A tryptophan sits one residue short of the target's C-terminus, its broad indole ring offering a binder something to close around. The target is a TIGR04076 family protein, or possibly one domain of it, and the binder is a 94-residue helical minibinder.

Target sequence: MGKINYSIEIEIFKGSGCDHHRIGEKFNYPEDIGKICPWLLDSINSMVRVLQFGGILPWKYQNTEYEKELNTDGTTTEFVRCPDPTNSGIVAKIMRRKLAEPKEVCWS

Starting binder: SVENLEIMFQIFVFDLEDYYFYIKNRKKNKSKSKKFFYTKSQLIQKARSAYDFFKDVVLKRLESADDDDADRLIDLLIESERYFNKFMEHILKQ

This is the structural model for those sequences.
């Protein structure tokens, strides 16, 4: 208990007009939190908690570019739009991977 | 239930990890709106509030716990205090 079982990666998937991020940028969650737009972080936090507990959201988005990957090894994806309603708003791809071994937090 | 409190402990750990990296990497954020950033002091307050809330809930549940549940609740108190104290030690070095 108190260990980390999953790694979380955030990729900037869409949104070419964003002043803060560019398409294709990738971040490790939570290690890169200071490098990620706080507005985007607000939109993804609850989904990240579901994923960190090993949960799977029910929406598959079949036959779209957002179609969920769900592998037997526990790897899965989700997509979230940032709260910016303009064309500068981004879509983030969240990739969860199961760690080979649970890890401790870095200050424990 | 005690199982629910064990889940709440894990959420507390995830929250501390977020706050730690938020504090550590604070000045690297280049958002257009700096109003979304918390100060170091605000993040420490969020961590303390989360710890105080969790501790109070566990202590209240402990008042009515049987022997088996009490052992698990005491472990949660010990672990949450250890995690919080270690978090504060590392943050104060930054």
């Amino acid at each position: 208990m108190g260990k980390i079982n999953y790694s979380i990666e955030i990729e900037i998937f869409k949104g070419s007009g964003c002043d803060h991020h560019r398409i294709g940028e990738k971040f490790n969650y939570p290690e890169d939190i200071g490098k990620i737009c706080p507005w985007l972080l607000d939109s993804i936090n609850s989904m990240v908690r579901v994923l960190q507990f090993g949960g799977i959201l029910p929406w598959k988005y079949q036959n779209t570019e957002y179609e969920k990957e769900l592998n037997t090894d526990g790897t899965t994806t989700e997509f979230v739009r940032c709260p910016d309603p303009t064309n500068s708003g981004i879509v983030a791809k969240i990739m969860r991977r199961k760690l080979a071994e649970p890890k401790e937090v870095c200050w424990s | 239930s005690v199982e629910n409190l064990e889940i709440m402990f894990q959420i507390f750990v995830f929250d501390l990890e977020d706050y730690y990296f938020y504090i550590k990497n604070r000045k690297k954020n280049k958002s257009k709106s700096k109003k979304f950033f918390y100060t170091k002091s605000q993040l420490i307050q969020k961590a303390r509030s989360a710890y105080d809330f969790f501790k109070d809930v566990v202590l209240k549940r402990l008042e009515s716990a049987d022997d088996d549940d009490a052992d698990r609740l005491i472990d949660l108190l010990i672990e949450s205090e250890r995690y919080f104290n270690k978090f504060m030690e590392h943050i104060l070095k930054q």

That tryptophan, W107, lies between the binder's first and third helices. The first helix also runs past the target's F53, R49 and Y29, and the loop that follows reaches the target's P38. Each step makes one edit to the incumbent, the best design so far, and is judged against it. All structures and binding changes here are computed predictions, not measurements.

The predicted outcome of F14V is a loss of binding. In the binder's first helix, F14 lies against the target's I4, R49, Q52 and F53. With valine there, the complex has no reliable modelled arrangement. A short, branched side chain probably cannot fill the space the ring occupied, and F14 stays.

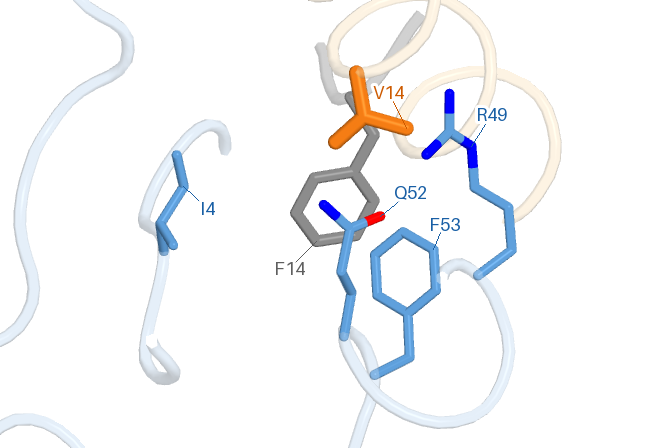
F14V beside the target's I4, R49, Q52 and F53, with the old side chain in gray, the new one in orange and target residues in blue. The close-ups each come from a single predicted structure, whose polar contacts are dashed; some don't hold up in repeat predictions, and the text doesn't count them.

With N25S, the binder is predicted to bind better. Near the end of the first helix, the asparagine hydrogen-bonds to the target's E31 backbone and touches G34. Serine instead rests against the target's D32 and hydrogen-bonds to the backbone of I33 and G34. A compact polar group seems well suited to such a close approach to the main chain. This variant becomes the incumbent.

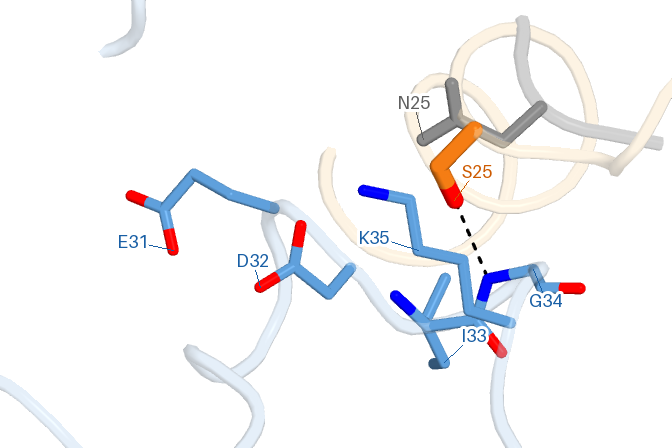
N25S with target residues E31 through K35.

For the S25V variant, binding probably deteriorates. Valine touches the target's G34 and K35 but gives up serine's backbone hydrogen bonds, having no hydroxyl to offer. That likely outweighs a new hydrogen bond from the binder's H90 to the target's W107 backbone. Serine is kept.

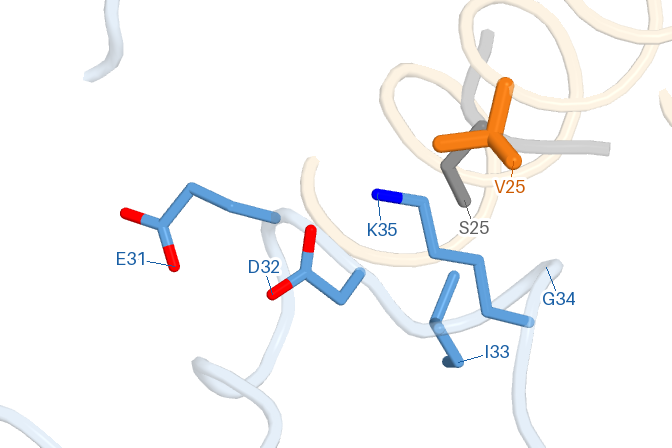
S25V with target residues E31 through K35.

D18S brings a large predicted loss of binding. Midway along the first helix, D18 forms a salt bridge with the target's R49, hydrogen-bonds to Y29, and sits against Y29 and I33. Serine only grazes the target's Y29, P30 and I33, and the binder's F14 also loses touch with R49. Removing both charge and reach appears to undo a central polar anchor.

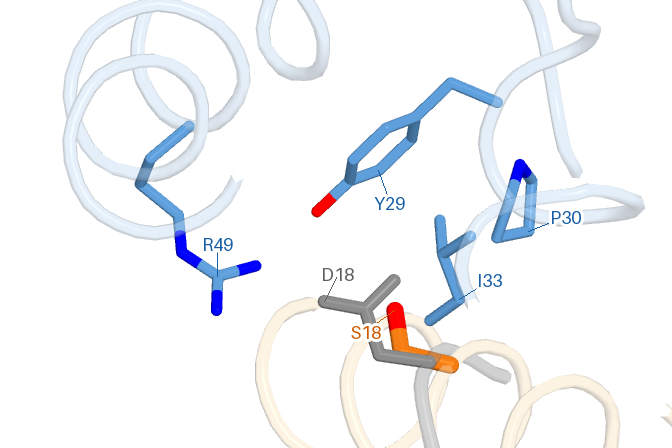
D18S among the target's Y29, P30, I33 and R49.

As for R26I, the binder is expected to bind about as well as before. The arginine, late in the first helix, just brushes the target's G34, and isoleucine makes no lasting contact. There seems to be little at stake here, and the incumbent stands.

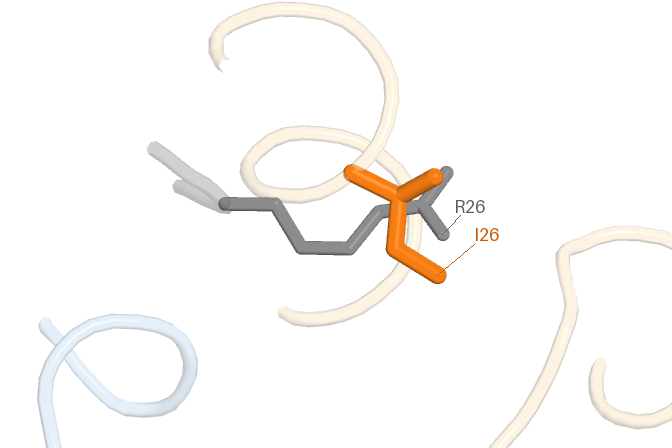
R26I, with the old binder laid onto the new pose and no target residue near enough to draw.

For F37K, binding probably improves. The phenylalanine, in the loop after the first helix, leans on the target's P38. Lysine keeps that contact and adds a salt bridge to the target's D42, suggesting that its hydrocarbon stem can stand in for the ring while its charged tip finds a partner. The binder's Y22 and N29 also pick up contacts around the target's G34 and K35. The edit joins N25S in the incumbent.

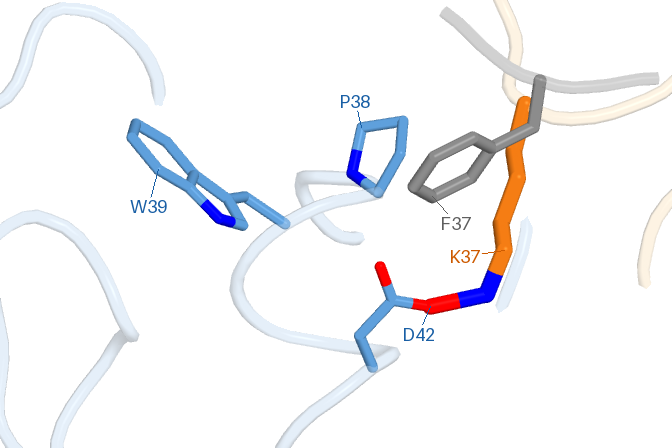
F37K near the target's P38, W39 and D42.

The computed outcome of K34F is weaker binding. In the same binder loop, K34 has no consistent target partner, whereas phenylalanine meets the target's H20 and the stretch from K35 to P38. The binder's R26 loses its touch on the target's G34, but the contacts do not really explain the decline. Touching more of the target is no guarantee of a better design, and K34 remains.

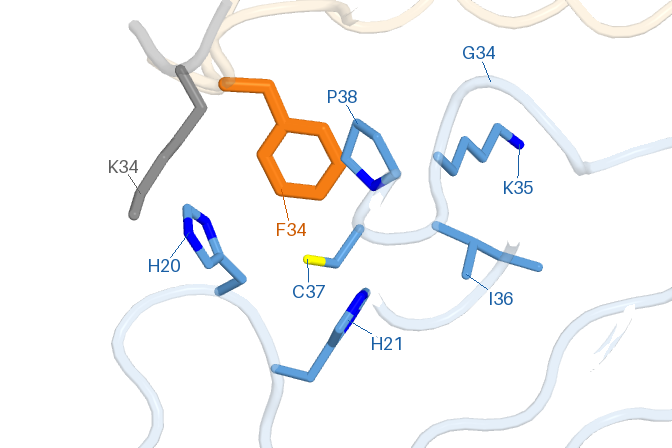
K34F with the target's H20, H21 and G34 through P38.

With Y22V, the binder ends up binding worse in the prediction. From the first helix, tyrosine spans the target's I33, G34 and L41, while valine reaches only I33. The binder's S25 and R26 lose their contacts with the target's G34 too. The large ring may both cover this patch and seat the end of the helix, and it is retained.

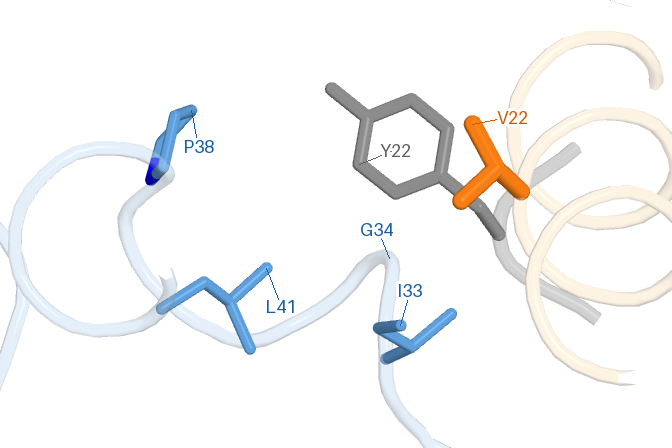
Y22V facing the target's I33, G34, P38 and L41.

For D52I, binding probably persists unchanged. This position is in the binder's second helix, where neither side chain holds a contact with the target. The binder's N29 lets go of the target's G34 and K35 at no evident cost. The edit is not carried forward.

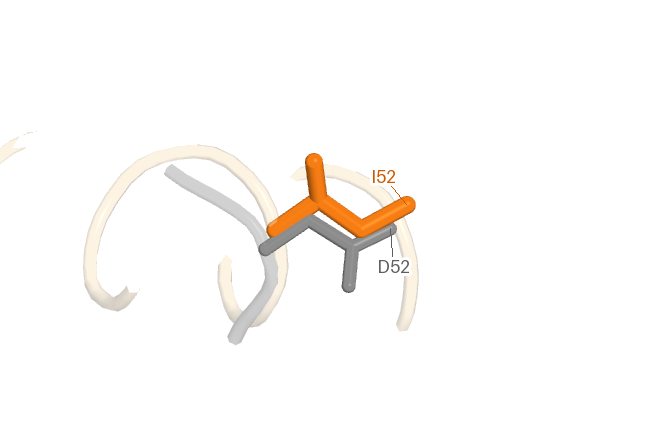
D52I, with no target residue close enough to appear.

Y20L results in a predicted loss of binding. The tyrosine, on the first helix, lies against the target's C106 and W107. Leucine keeps only W107, and the binder's N29 again loses its contacts. A flat aromatic ring plausibly fits beside the indole better than a branched side chain does, so Y20 stays.

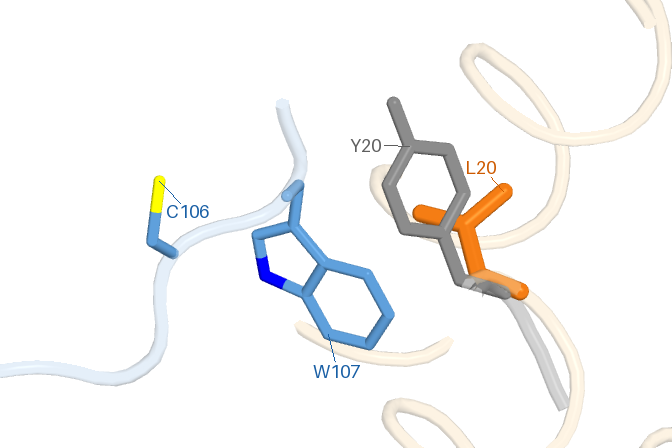
Y20L next to the target's C106 and W107.

As for I7N, modelled binding is about the same. Early in the first helix, isoleucine rests on the target's F53, which asparagine scarcely reaches. The binder's K37 also comes off the target's P38. The hydrophobic contact at position 7 looks dispensable, but with nothing gained, the incumbent holds.

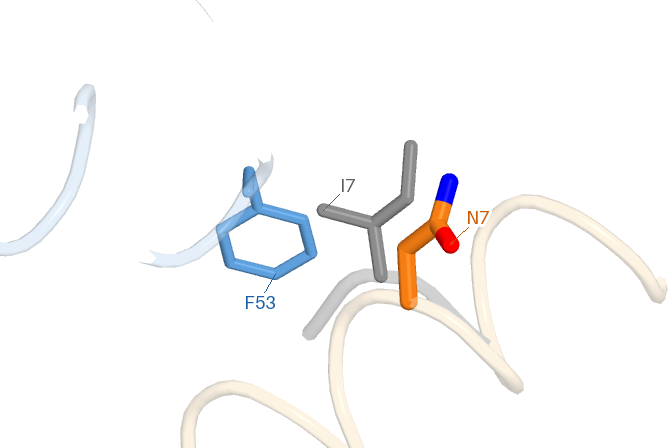
I7N beside the target's F53.

For E6Y, binding probably deteriorates sharply. The glutamate, near the start of the first helix, makes only glancing contact with the target's M1, yet the tyrosine variant has no dependable predicted placement on the target. So faint a contact does not account for so large an effect. E6 is kept.

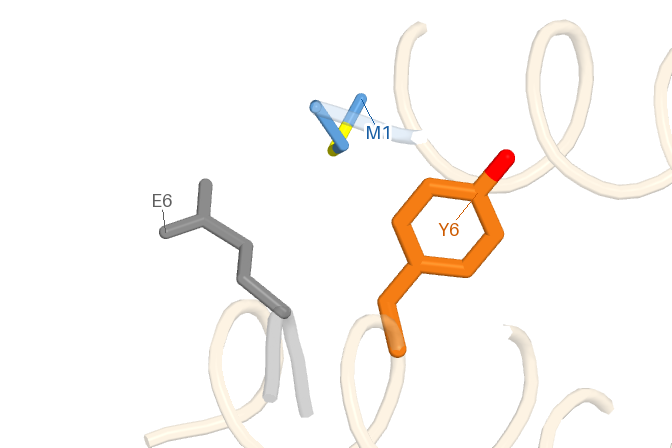
E6Y near the target's M1, with the variant laid onto the earlier design's pose.

The predicted outcome of F14L is no real change in binding. Leucine preserves phenylalanine's contacts with the target's R49 and F53, drops Q52, and adds a hydrogen bond to R49 involving the backbone. Elsewhere, the binder's Q10 loses its hydrogen bonds, while its E17 and R82 form new ones to the target's tail. Taken with F14V, this suggests that position 14 needs hydrophobic reach but not necessarily a ring. The incumbent keeps F14.

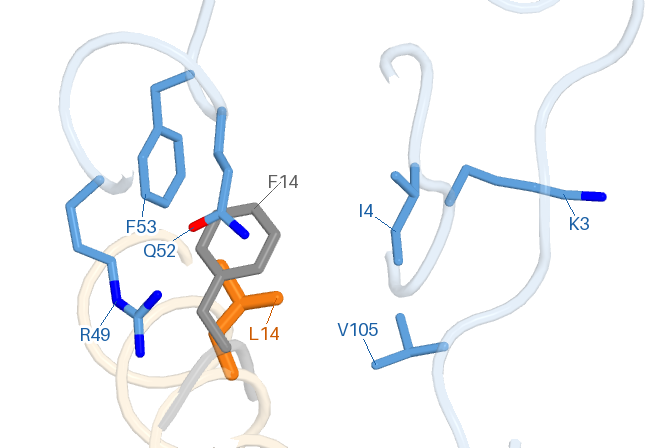
F14L among the target's K3, I4, R49, Q52, F53 and V105.

With Y20R, the binder is expected to bind far worse. Arginine, like leucine, touches the target's W107 but not C106, and the binder's F21 loses C106 as well. Both replacements fit a preference for an aromatic ring, and putting a charge against this largely nonpolar surface may add to the cost. Tyrosine remains.

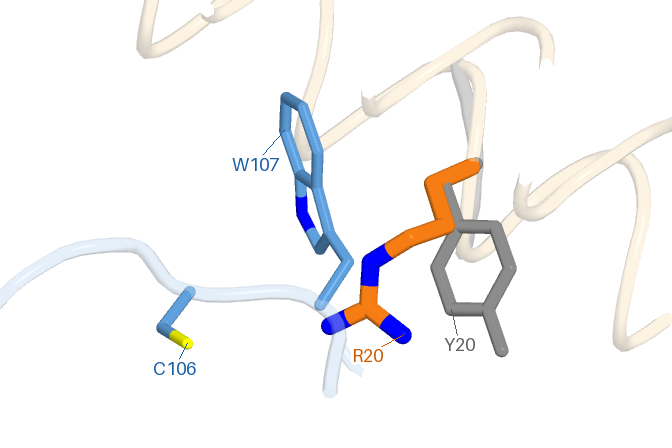
Y20R next to the target's C106 and W107.

For D18E, binding probably deteriorates a great deal. Glutamate retains the salt bridge to the target's R49, the hydrogen bond to Y29 and the contact with I33. It loses the snug fit against Y29 and a hydrogen bond that aspartate makes to the target's N45 in the incumbent. The binder's Y22 and S25 also shed contacts. The extra methylene may displace the helix, so length seems to matter as well as charge. D18 stays.

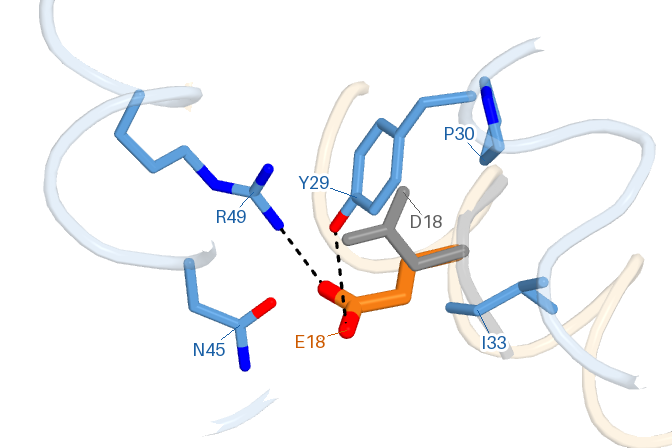
D18E among the target's Y29, P30, I33, N45 and R49.

Q10M yields a predicted gain in binding. In the first helix, glutamine hydrogen-bonds to the backbone of the target's G2 and K3 and sits against G2 and F53. Methionine gives up the hydrogen bonds and keeps the packing, and its flexible, nonpolar chain may suit the F53 ring better. The binder's E17 and R82 gain hydrogen bonds to the backbone of the target's C106 and W107, while its Y20 releases C106 and its L16 releases W107. Those new bonds also appear with F14L, so they are unlikely to be the whole explanation. The edit is adopted.

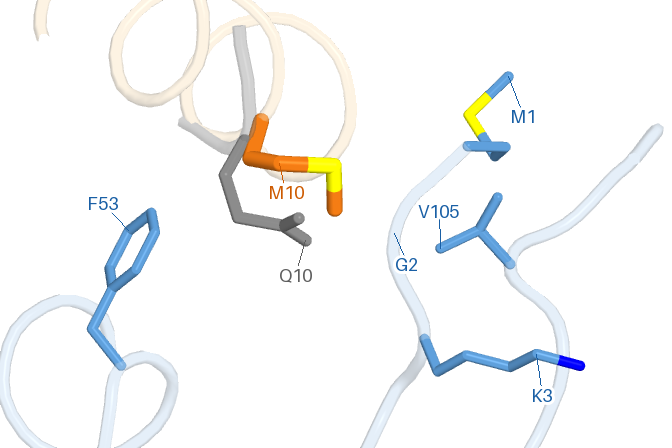
Q10M with the target's M1, G2, K3, F53 and V105.

The best design overall carries Q10M, N25S and F37K. It is predicted to bind far better than the starting binder, with a confidently modelled interface.

Final binder: SVENLEIMFMIFVFDLEDYYFYIKSRKKNKSKSKKFKYTKSQLIQKARSAYDFFKDVVLKRLESADDDDADRLIDLLIESERYFNKFMEHILKQ

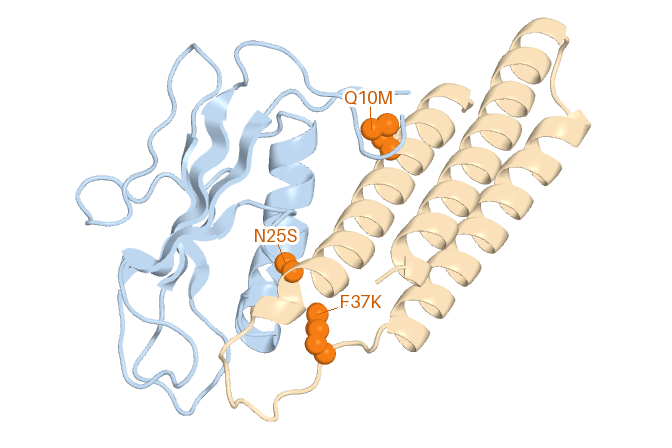
The final complex, with the target in pale blue, the binder in pale orange and the side chains that differ from the start as orange spheres.

The predictions favor a binder whose first helix carries most of the interface. They call for aspartate at position 18, facing the target's R49 and Y29, where both a shorter neutral side chain and a longer acidic one fare badly. By the target's F53, they favor methionine at binder position 10 and a sizeable hydrophobic side chain, phenylalanine or leucine, at 14. Tyrosine is preferred at binder position 20, beside the target's W107, and at 22, over its I33 and L41. The binder's third helix also surrounds W107, though no edit tests those positions.

At the far end of the site, the predictions favor a small hydrogen-bonding serine at binder position 25, against the target's backbone near G34, and a lysine at 37 that can reach the target's D42. Binder positions 7, 26 and 52 tolerate the replacements tried. The changes to avoid are valine at 14, 22 or 25, leucine or arginine at 20, and new aromatic rings at 6 or 34, even though the original side chains at those last two positions hardly engage the target.